# Mutating a nanobody against a barstar family protein

The target is a barstar family protein from the Rhizobium/Agrobacterium group.

Target sequence: MPLIIDCDGIANVEEFWDRYESSVGAESARFFGRNLNAIWDALEGGGPGCPDATHVIFKNAAKLRDLKTHSGDNFLAILREIATNVSSIRVEVL

Starting nanobody, numbered sequentially along the chain: DVQLQESGGGLVQAGGSLRLSCAASGSLSSMRFTGWWRQAPGKEREFVARIRDDGNIYLADSVKGRFTISIDSAENTLALQMNRLKPEDTAVYYCFARRRTLYWGQGTQVTVSS

Backbone model:
Amino acid sequence: MPLIIDCDGIANVEEFWDRYESSVGAESARFFGRNLNAIWDALEGGGPGCPDATHVIFKNAAKLRDLKTHSGDNFLAILREIATNVSSIRVEVL
Amino acid sequence: DVQLQESGGGLVQAGGSLRLSCAASGSLSSMRFTGWWRQAPGKEREFVARIRDDGNIYLADSVKGRFTISIDSAENTLALQMNRLKPEDTAVYYCFARRRTLYWGQGTQVTVSS
């Protein structure tokens, strides 16, 4: 059963991390670093921020298209690259 | 419920070695992930290394080539061999294990003096 993380209504990076933490649950989110390196470690490594699922779908991901990381990089592009490369959990960005 | 207890921490000179051990009350081989995180003073917890249920090992870039992670199934313990230690490795090291619930140990202090 996939975990659906709906990106609709997200206006900034902090709202994305709020949505992500809410989706994985408070215990799993404990100590989660709220950045793209942290989500890679969570999805591939199984620690803080790891969902209780083997399949995650980021829905309406086009809503993230204007988001930038702190370094100014395209947030959605990096999220898609993470989704392609993690092996522990199937991740789709739709 | 799984309980985890770390041991083997201590004070060591830079360039030295330590071996951390984590004893578990439940089968580590049944966990999807087992591994180590660490927390330096004033910093967030940082990933170190983990073993996945298929045996795949993933290490943080900062420890690759220096740290080795392993499970002893007969002893039901997780180990972290730490070689060529640097002052930057100073932290509380936490054992973790996960199937659904994420379990943490209480931590063991590693201090690397220059």

All structures and binding outcomes here are computational predictions, and none comes from an assay.

## The CDR1 and CDR3 loops

What does R32L, in the binder's CDR1, do to the starting design?

Predicted binding is sharply reduced. The arginine hydrogen-bonds to the backbone of target S88, which a leucine side chain cannot do. The variant cannot be placed reliably on the target, so blaming that bond is only a guess. The starting design remains the incumbent, the best so far.

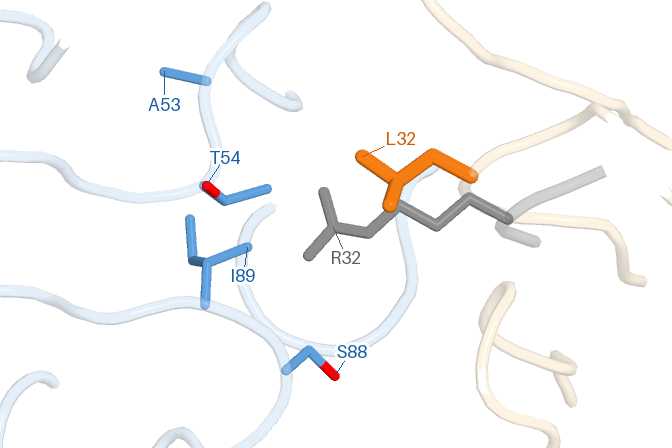
R32L beside target A53, T54, S88 and I89, with the old side chain gray, the new one orange and the target blue. These views use one predicted model apiece and draw its polar contacts as dashes; the text follows the consensus of the predictions, so the two can differ.

How does R98L in CDR3 fare?

It scores far below the incumbent and is dropped. The arginine hydrogen-bonds to target S28 and to the backbone of G46, G47 and C50, whereas leucine only rests against C50. Binder R32 shifts from target S88 to the backbone of P51 and A53, which apparently cannot make up for the lost network.

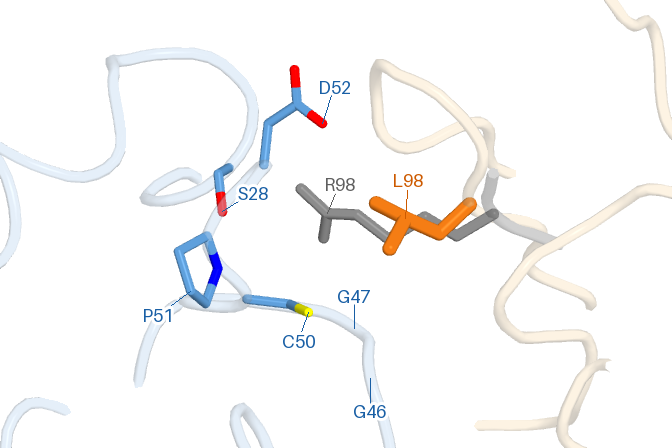
R98L with target S28, G46, G47, C50, P51 and D52.

What about L102Q, farther along CDR3?

Predicted binding is improved, and this variant becomes the incumbent. Leucine lies against target G47 and P48, while glutamine hydrogen-bonds to the backbone of E27 and S28. Its amide can both donate and accept hydrogen bonds, a plausible fit for exposed backbone. Other contacts shift too, including the loss of binder R52's salt bridge to target E44, so the gain may not be purely local.

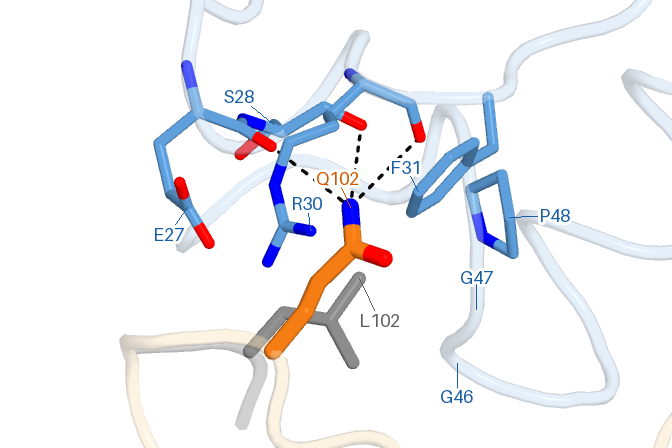
L102Q with target E27, S28, R30, F31, G47 and P48.

Does F33W in CDR1 change the picture?

The variant is expected to be a stronger binder, so the incumbent now carries L102Q/F33W. Tryptophan keeps phenylalanine's contacts with target G45, G46 and S88 and extends to I89. Glycines leave a flat stretch of backbone open, and the broader ring probably covers it better. Binder R52 also trades its bonds to target S87 and S88 for one to the S88 backbone.

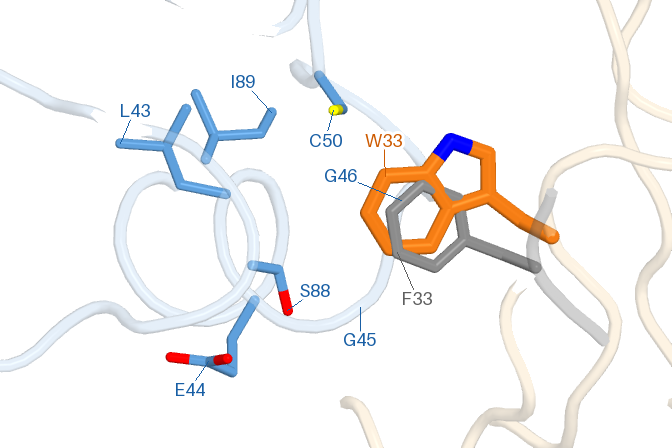
F33W with target G45, G46, C50, S88 and I89.

## Around the target's glycine loop

What follows from F96Q, at the base of CDR3?

This step scores below the incumbent and is not kept. Phenylalanine sits against target G46 and G47, which glutamine only grazes. Although binder W33 and R98 pick up contacts nearby, a flexible polar chain seems a poor substitute for the nonpolar ring.

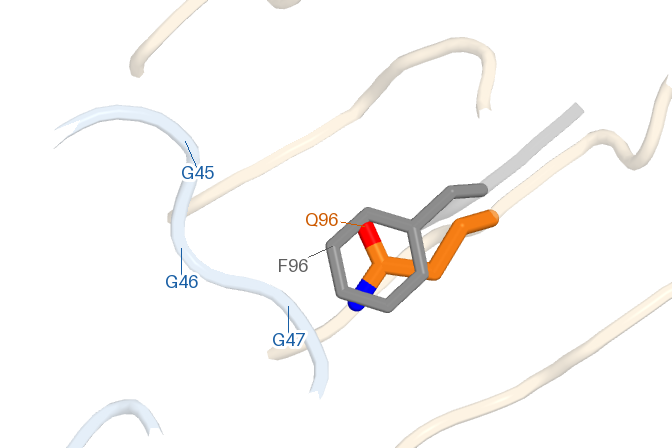
F96Q with target G45, G46 and G47.

How is R50F, in CDR2, predicted to bind?

It is expected to be a much weaker binder, and the incumbent stands. The arginine forms a salt bridge with target E44, hydrogen-bonds to the E44 backbone and to S88, and lies against G45. The variant has no dependable modelled position, but phenylalanine lacks both the charge and the donors those bonds need, which is the likely cause.

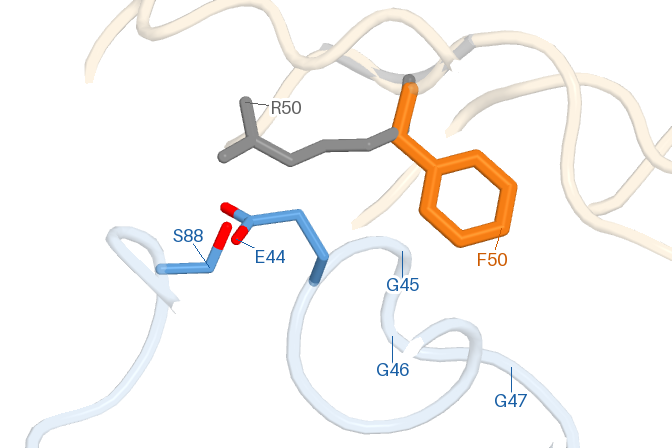
R50F laid onto the earlier design's pose, with target E44, G45, G46, G47 and S88.

What happens with W33Q in CDR1?

The mutation is expected to hurt badly and is discarded. Where tryptophan spans target G45, G46, S88 and I89, glutamine merely brushes the glycines. Binder R98 also loses its bond to target S28, and binder Q102 its bonds to E27. This suggests that the ring helps seat CDR3 as well.

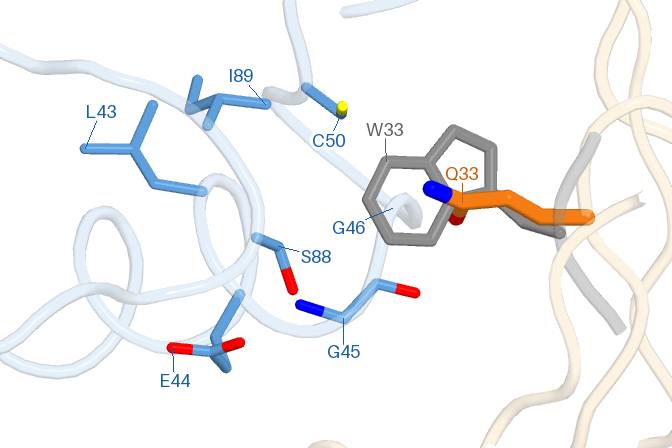
W33Q with target G45, G46, C50, S88 and I89.

And W33Y at the same position?

Predicted binding is reduced, though less severely, and tryptophan stays. Tyrosine still covers target G45 and G46 but reaches neither S88 nor I89. The bond to the target's S88 backbone passes from binder R52 to R32. An aromatic ring appears to supply part of what this site needs, and tryptophan's breadth the rest.

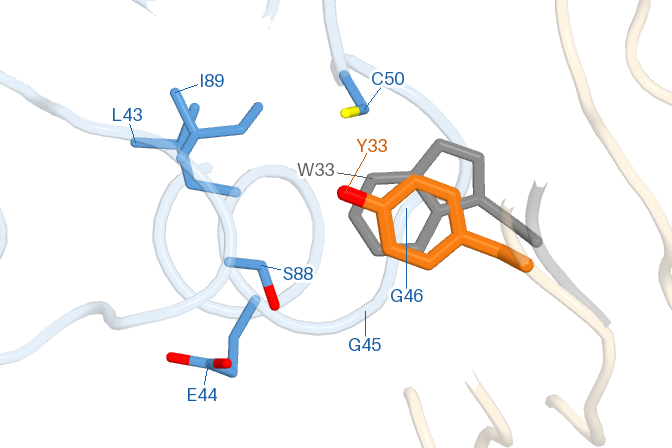
W33Y with target G45, G46, C50, S88 and I89.

## CDR3 and the edge of CDR1

What is the effect of Q102D in CDR3?

It scores far below the incumbent and is set aside. In the incumbent, Q102 bonds to target E27 and R30, using both its side chain and its backbone. Aspartate retains only a bond from its backbone to E27 and brings a negative charge close to that glutamate. Repulsion and a shorter reach probably both contribute, and binder R98 loses its bond to target S28 as well.

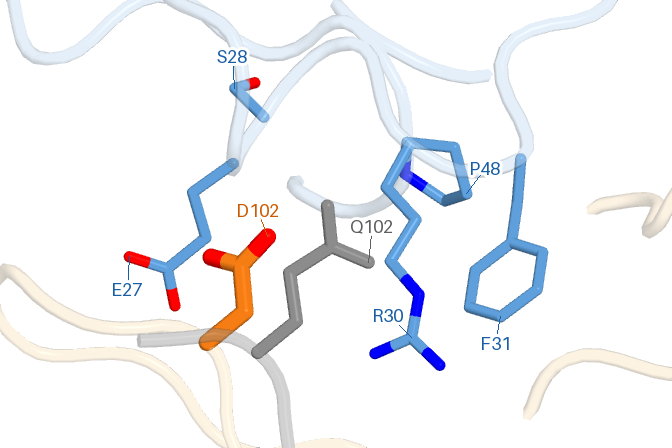
Q102D with target E27, S28, R30, F31 and P48.

What does R32L do now that the binder carries L102Q/F33W?

Predicted binding is essentially unchanged, and the incumbent keeps R32. The arginine now only skims target T54, and leucine makes no lasting contact, so there is little to lose. The same mutation was very costly in the starting design, where R32 bonded to target S88. A position's importance can evidently depend on the rest of the binder.

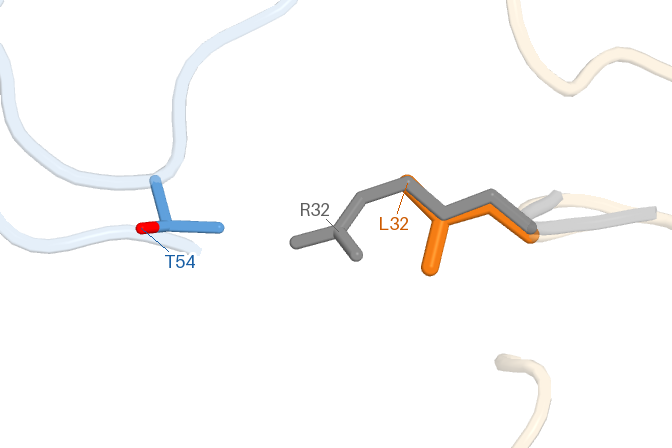
R32L with target T54.

How does R98G in CDR3 compare with the incumbent?

It is expected to be a far weaker binder and is not adopted. The arginine lies against target S28 and hydrogen-bonds to it and to the C50 backbone, while glycine holds no stable contact. Binder W33 also slips off target I89, and binder Q102 loses bonds to E27 and R30 while gaining one to G47. R98 may therefore steady its neighbors too.

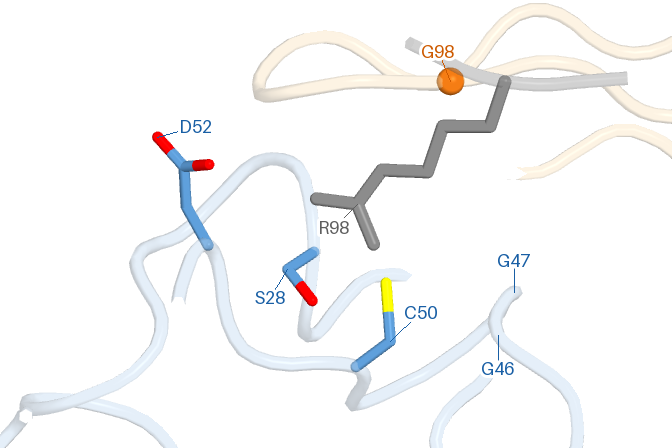
R98G with target S28, G46, G47, C50 and D52.

What does R98S give?

Predicted binding is greatly reduced, so R98 stays. The variant's placement is too uncertain to read contacts from. Serine can form hydrogen bonds, but it is presumably too short to link target S28 and C50 as arginine does.

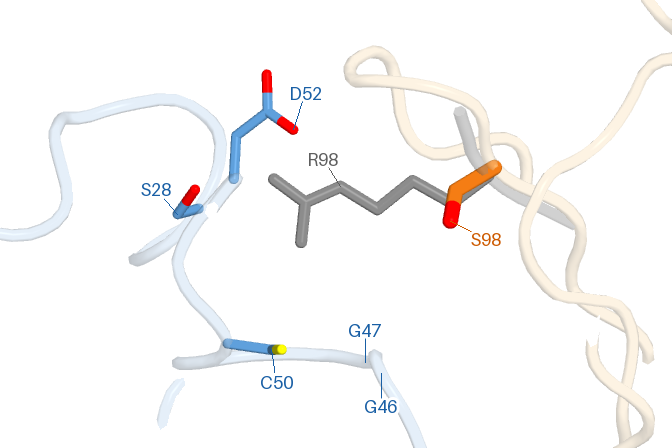
R98S laid onto the earlier design's pose, with target S28, G46, G47, C50 and D52.

Where does F96L, at the base of CDR3, land?

It scores about level with the incumbent, which keeps phenylalanine. Leucine touches target G45, G46 and G47 only lightly, in place of the ring's firmer contact with G46 and G47. Meanwhile binder W33 gains contact with target C50, and binder R98 bonds to the G46 and G47 backbone. Glutamine drew similar compensation yet scored lower, so leucine's nonpolar bulk may be the difference.

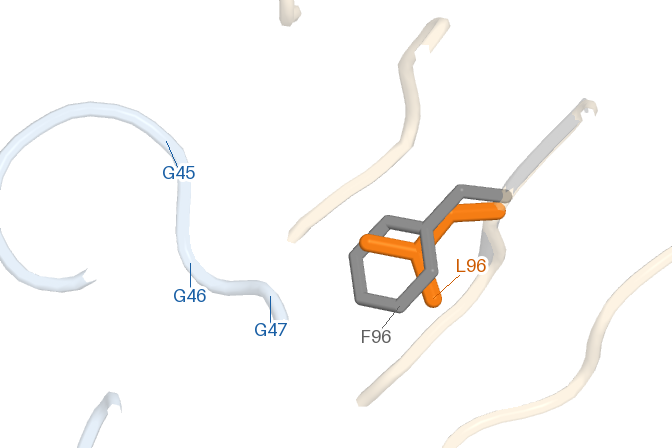
F96L with target G45, G46 and G47.

What comes of R100G in CDR3?

Predicted binding is about unchanged, and the mutation is not carried forward. The arginine's salt bridge to target D52 disappears, leaving glycine in faint contact with E27 and D52. The bridge may be worth little, as is common for charge pairs exposed to water, or a new bond from binder R98 to the target's G46 backbone may offset it.

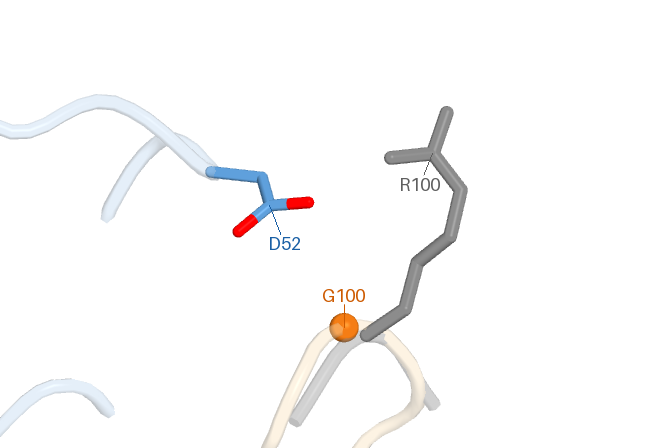
R100G with target D52.

How does the binder take R98Y?

This step is expected to hurt severely and is dropped. Tyrosine leans on target C50 but reproduces neither of arginine's bonds, to S28 and to the C50 backbone. Binder Q102 again loses bonds to target E27 and R30. With leucine, glycine and serine also scoring far lower, the position seems to need arginine's combination of length and hydrogen-bond donors.

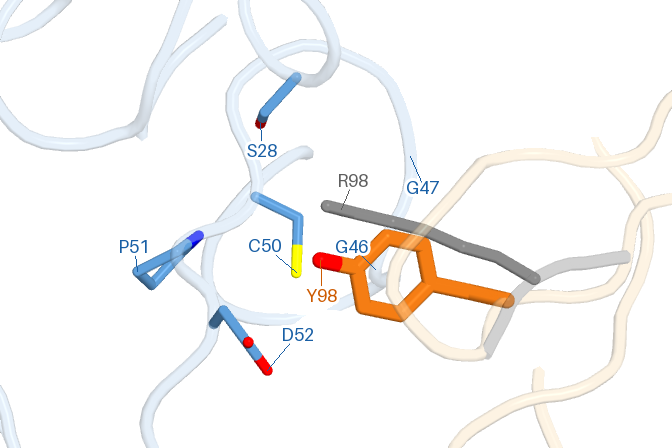
R98Y with target S28, G46, G47, C50, P51 and D52.

## The glycine loop and its flanks

What is the result of F96V in CDR3?

It scores far below the incumbent, and F96 is retained. No trustworthy arrangement emerges for the complex, so contacts cannot explain the drop. Valine is nonpolar like leucine, but it is shorter and branches next to the backbone, so it may fail to fill the space over target G46 and G47.

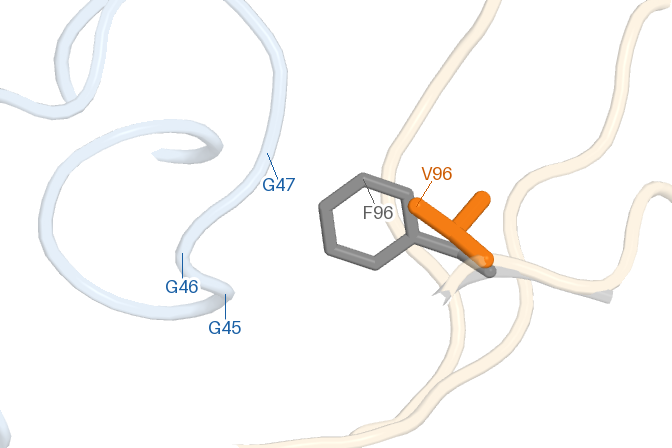
F96V laid onto the earlier design's pose, with target G45, G46 and G47.

What about R50Y in CDR2?

Predicted binding is strongly reduced, leaving the incumbent in place. As with phenylalanine, the variant has no well-defined position on the target. Tyrosine adds a hydroxyl but still cannot form arginine's salt bridge with target E44. Both results point to a need for a positive, flexible donor, although only aromatic replacements are tested.

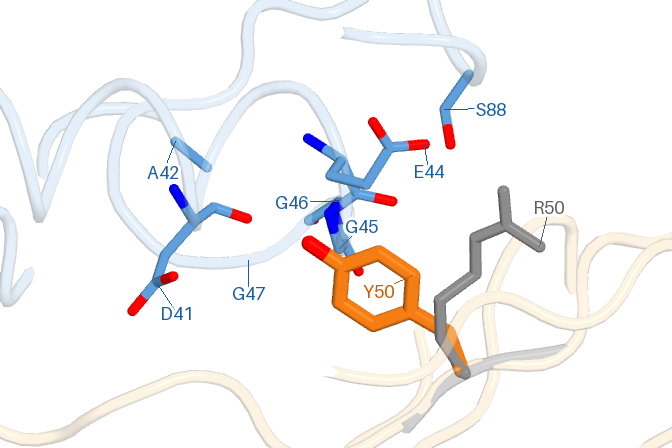
R50Y laid onto the earlier design's pose, with target D41, E44, G45, G46 and S88.

How does Q102R in CDR3 turn out?

The variant is expected to be a much weaker binder and is not kept. A positive charge might seem to suit target E27, but glutamine's partners are largely backbone atoms, and target R30 is itself positive. The modelled complex is too uncertain to show a cause. Since aspartate also scores far lower, a neutral amide of this length is probably the better fit.

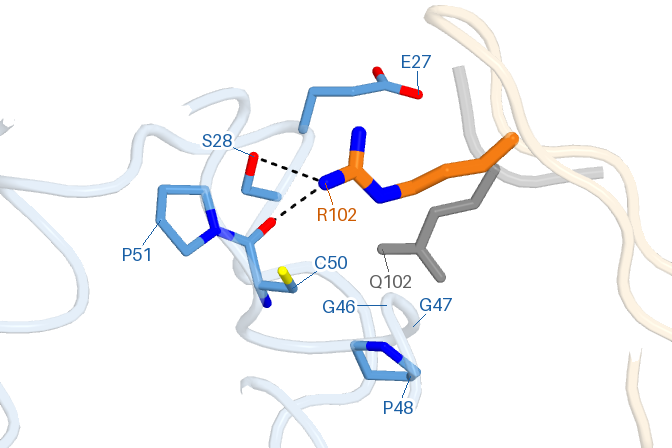
Q102R with target E27, S28, G46, G47, P48 and C50.

## The interface as a whole

Which design comes out on top?

The best carries L102Q/F33W. It scores far above the starting nanobody, and its interface is predicted with confidence.

Final sequence: DVQLQESGGGLVQAGGSLRLSCAASGSLSSMRWTGWWRQAPGKEREFVARIRDDGNIYLADSVKGRFTISIDSAENTLALQMNRLKPEDTAVYYCFARRRTQYWGQGTQVTVSS

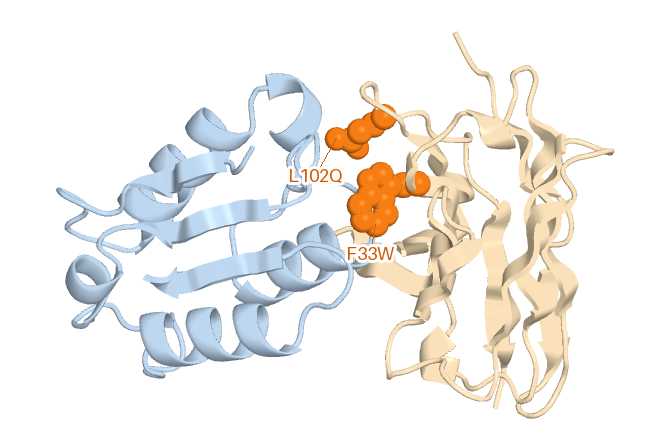
The final complex, with the target pale blue, the binder pale orange and the side chains that differ from the start as orange spheres.

What does this target want from a binder?

The predictions favor broad nonpolar cover over the target's G45 to P48 loop. Tryptophan is the best residue tested at binder position 33, where it reaches target S88 and I89. Position 96 takes phenylalanine or leucine. Binder framework residues W37, F47 and W104 add contacts around the loop, though no step tests them.

Around that cover, the predictions favor long polar side chains: binder R50 for target E44 and S88, R98 for target S28 and the C50 backbone, and neutral Q102 for the backbone of target E27 and R30. In the improved design, binder R32 and R100 each appear replaceable.

The predictions weigh against aromatics at binder position 50, any of the tested replacements for R98, and either charge at 102. They also disfavor smaller side chains at 33, and glutamine or valine at 96.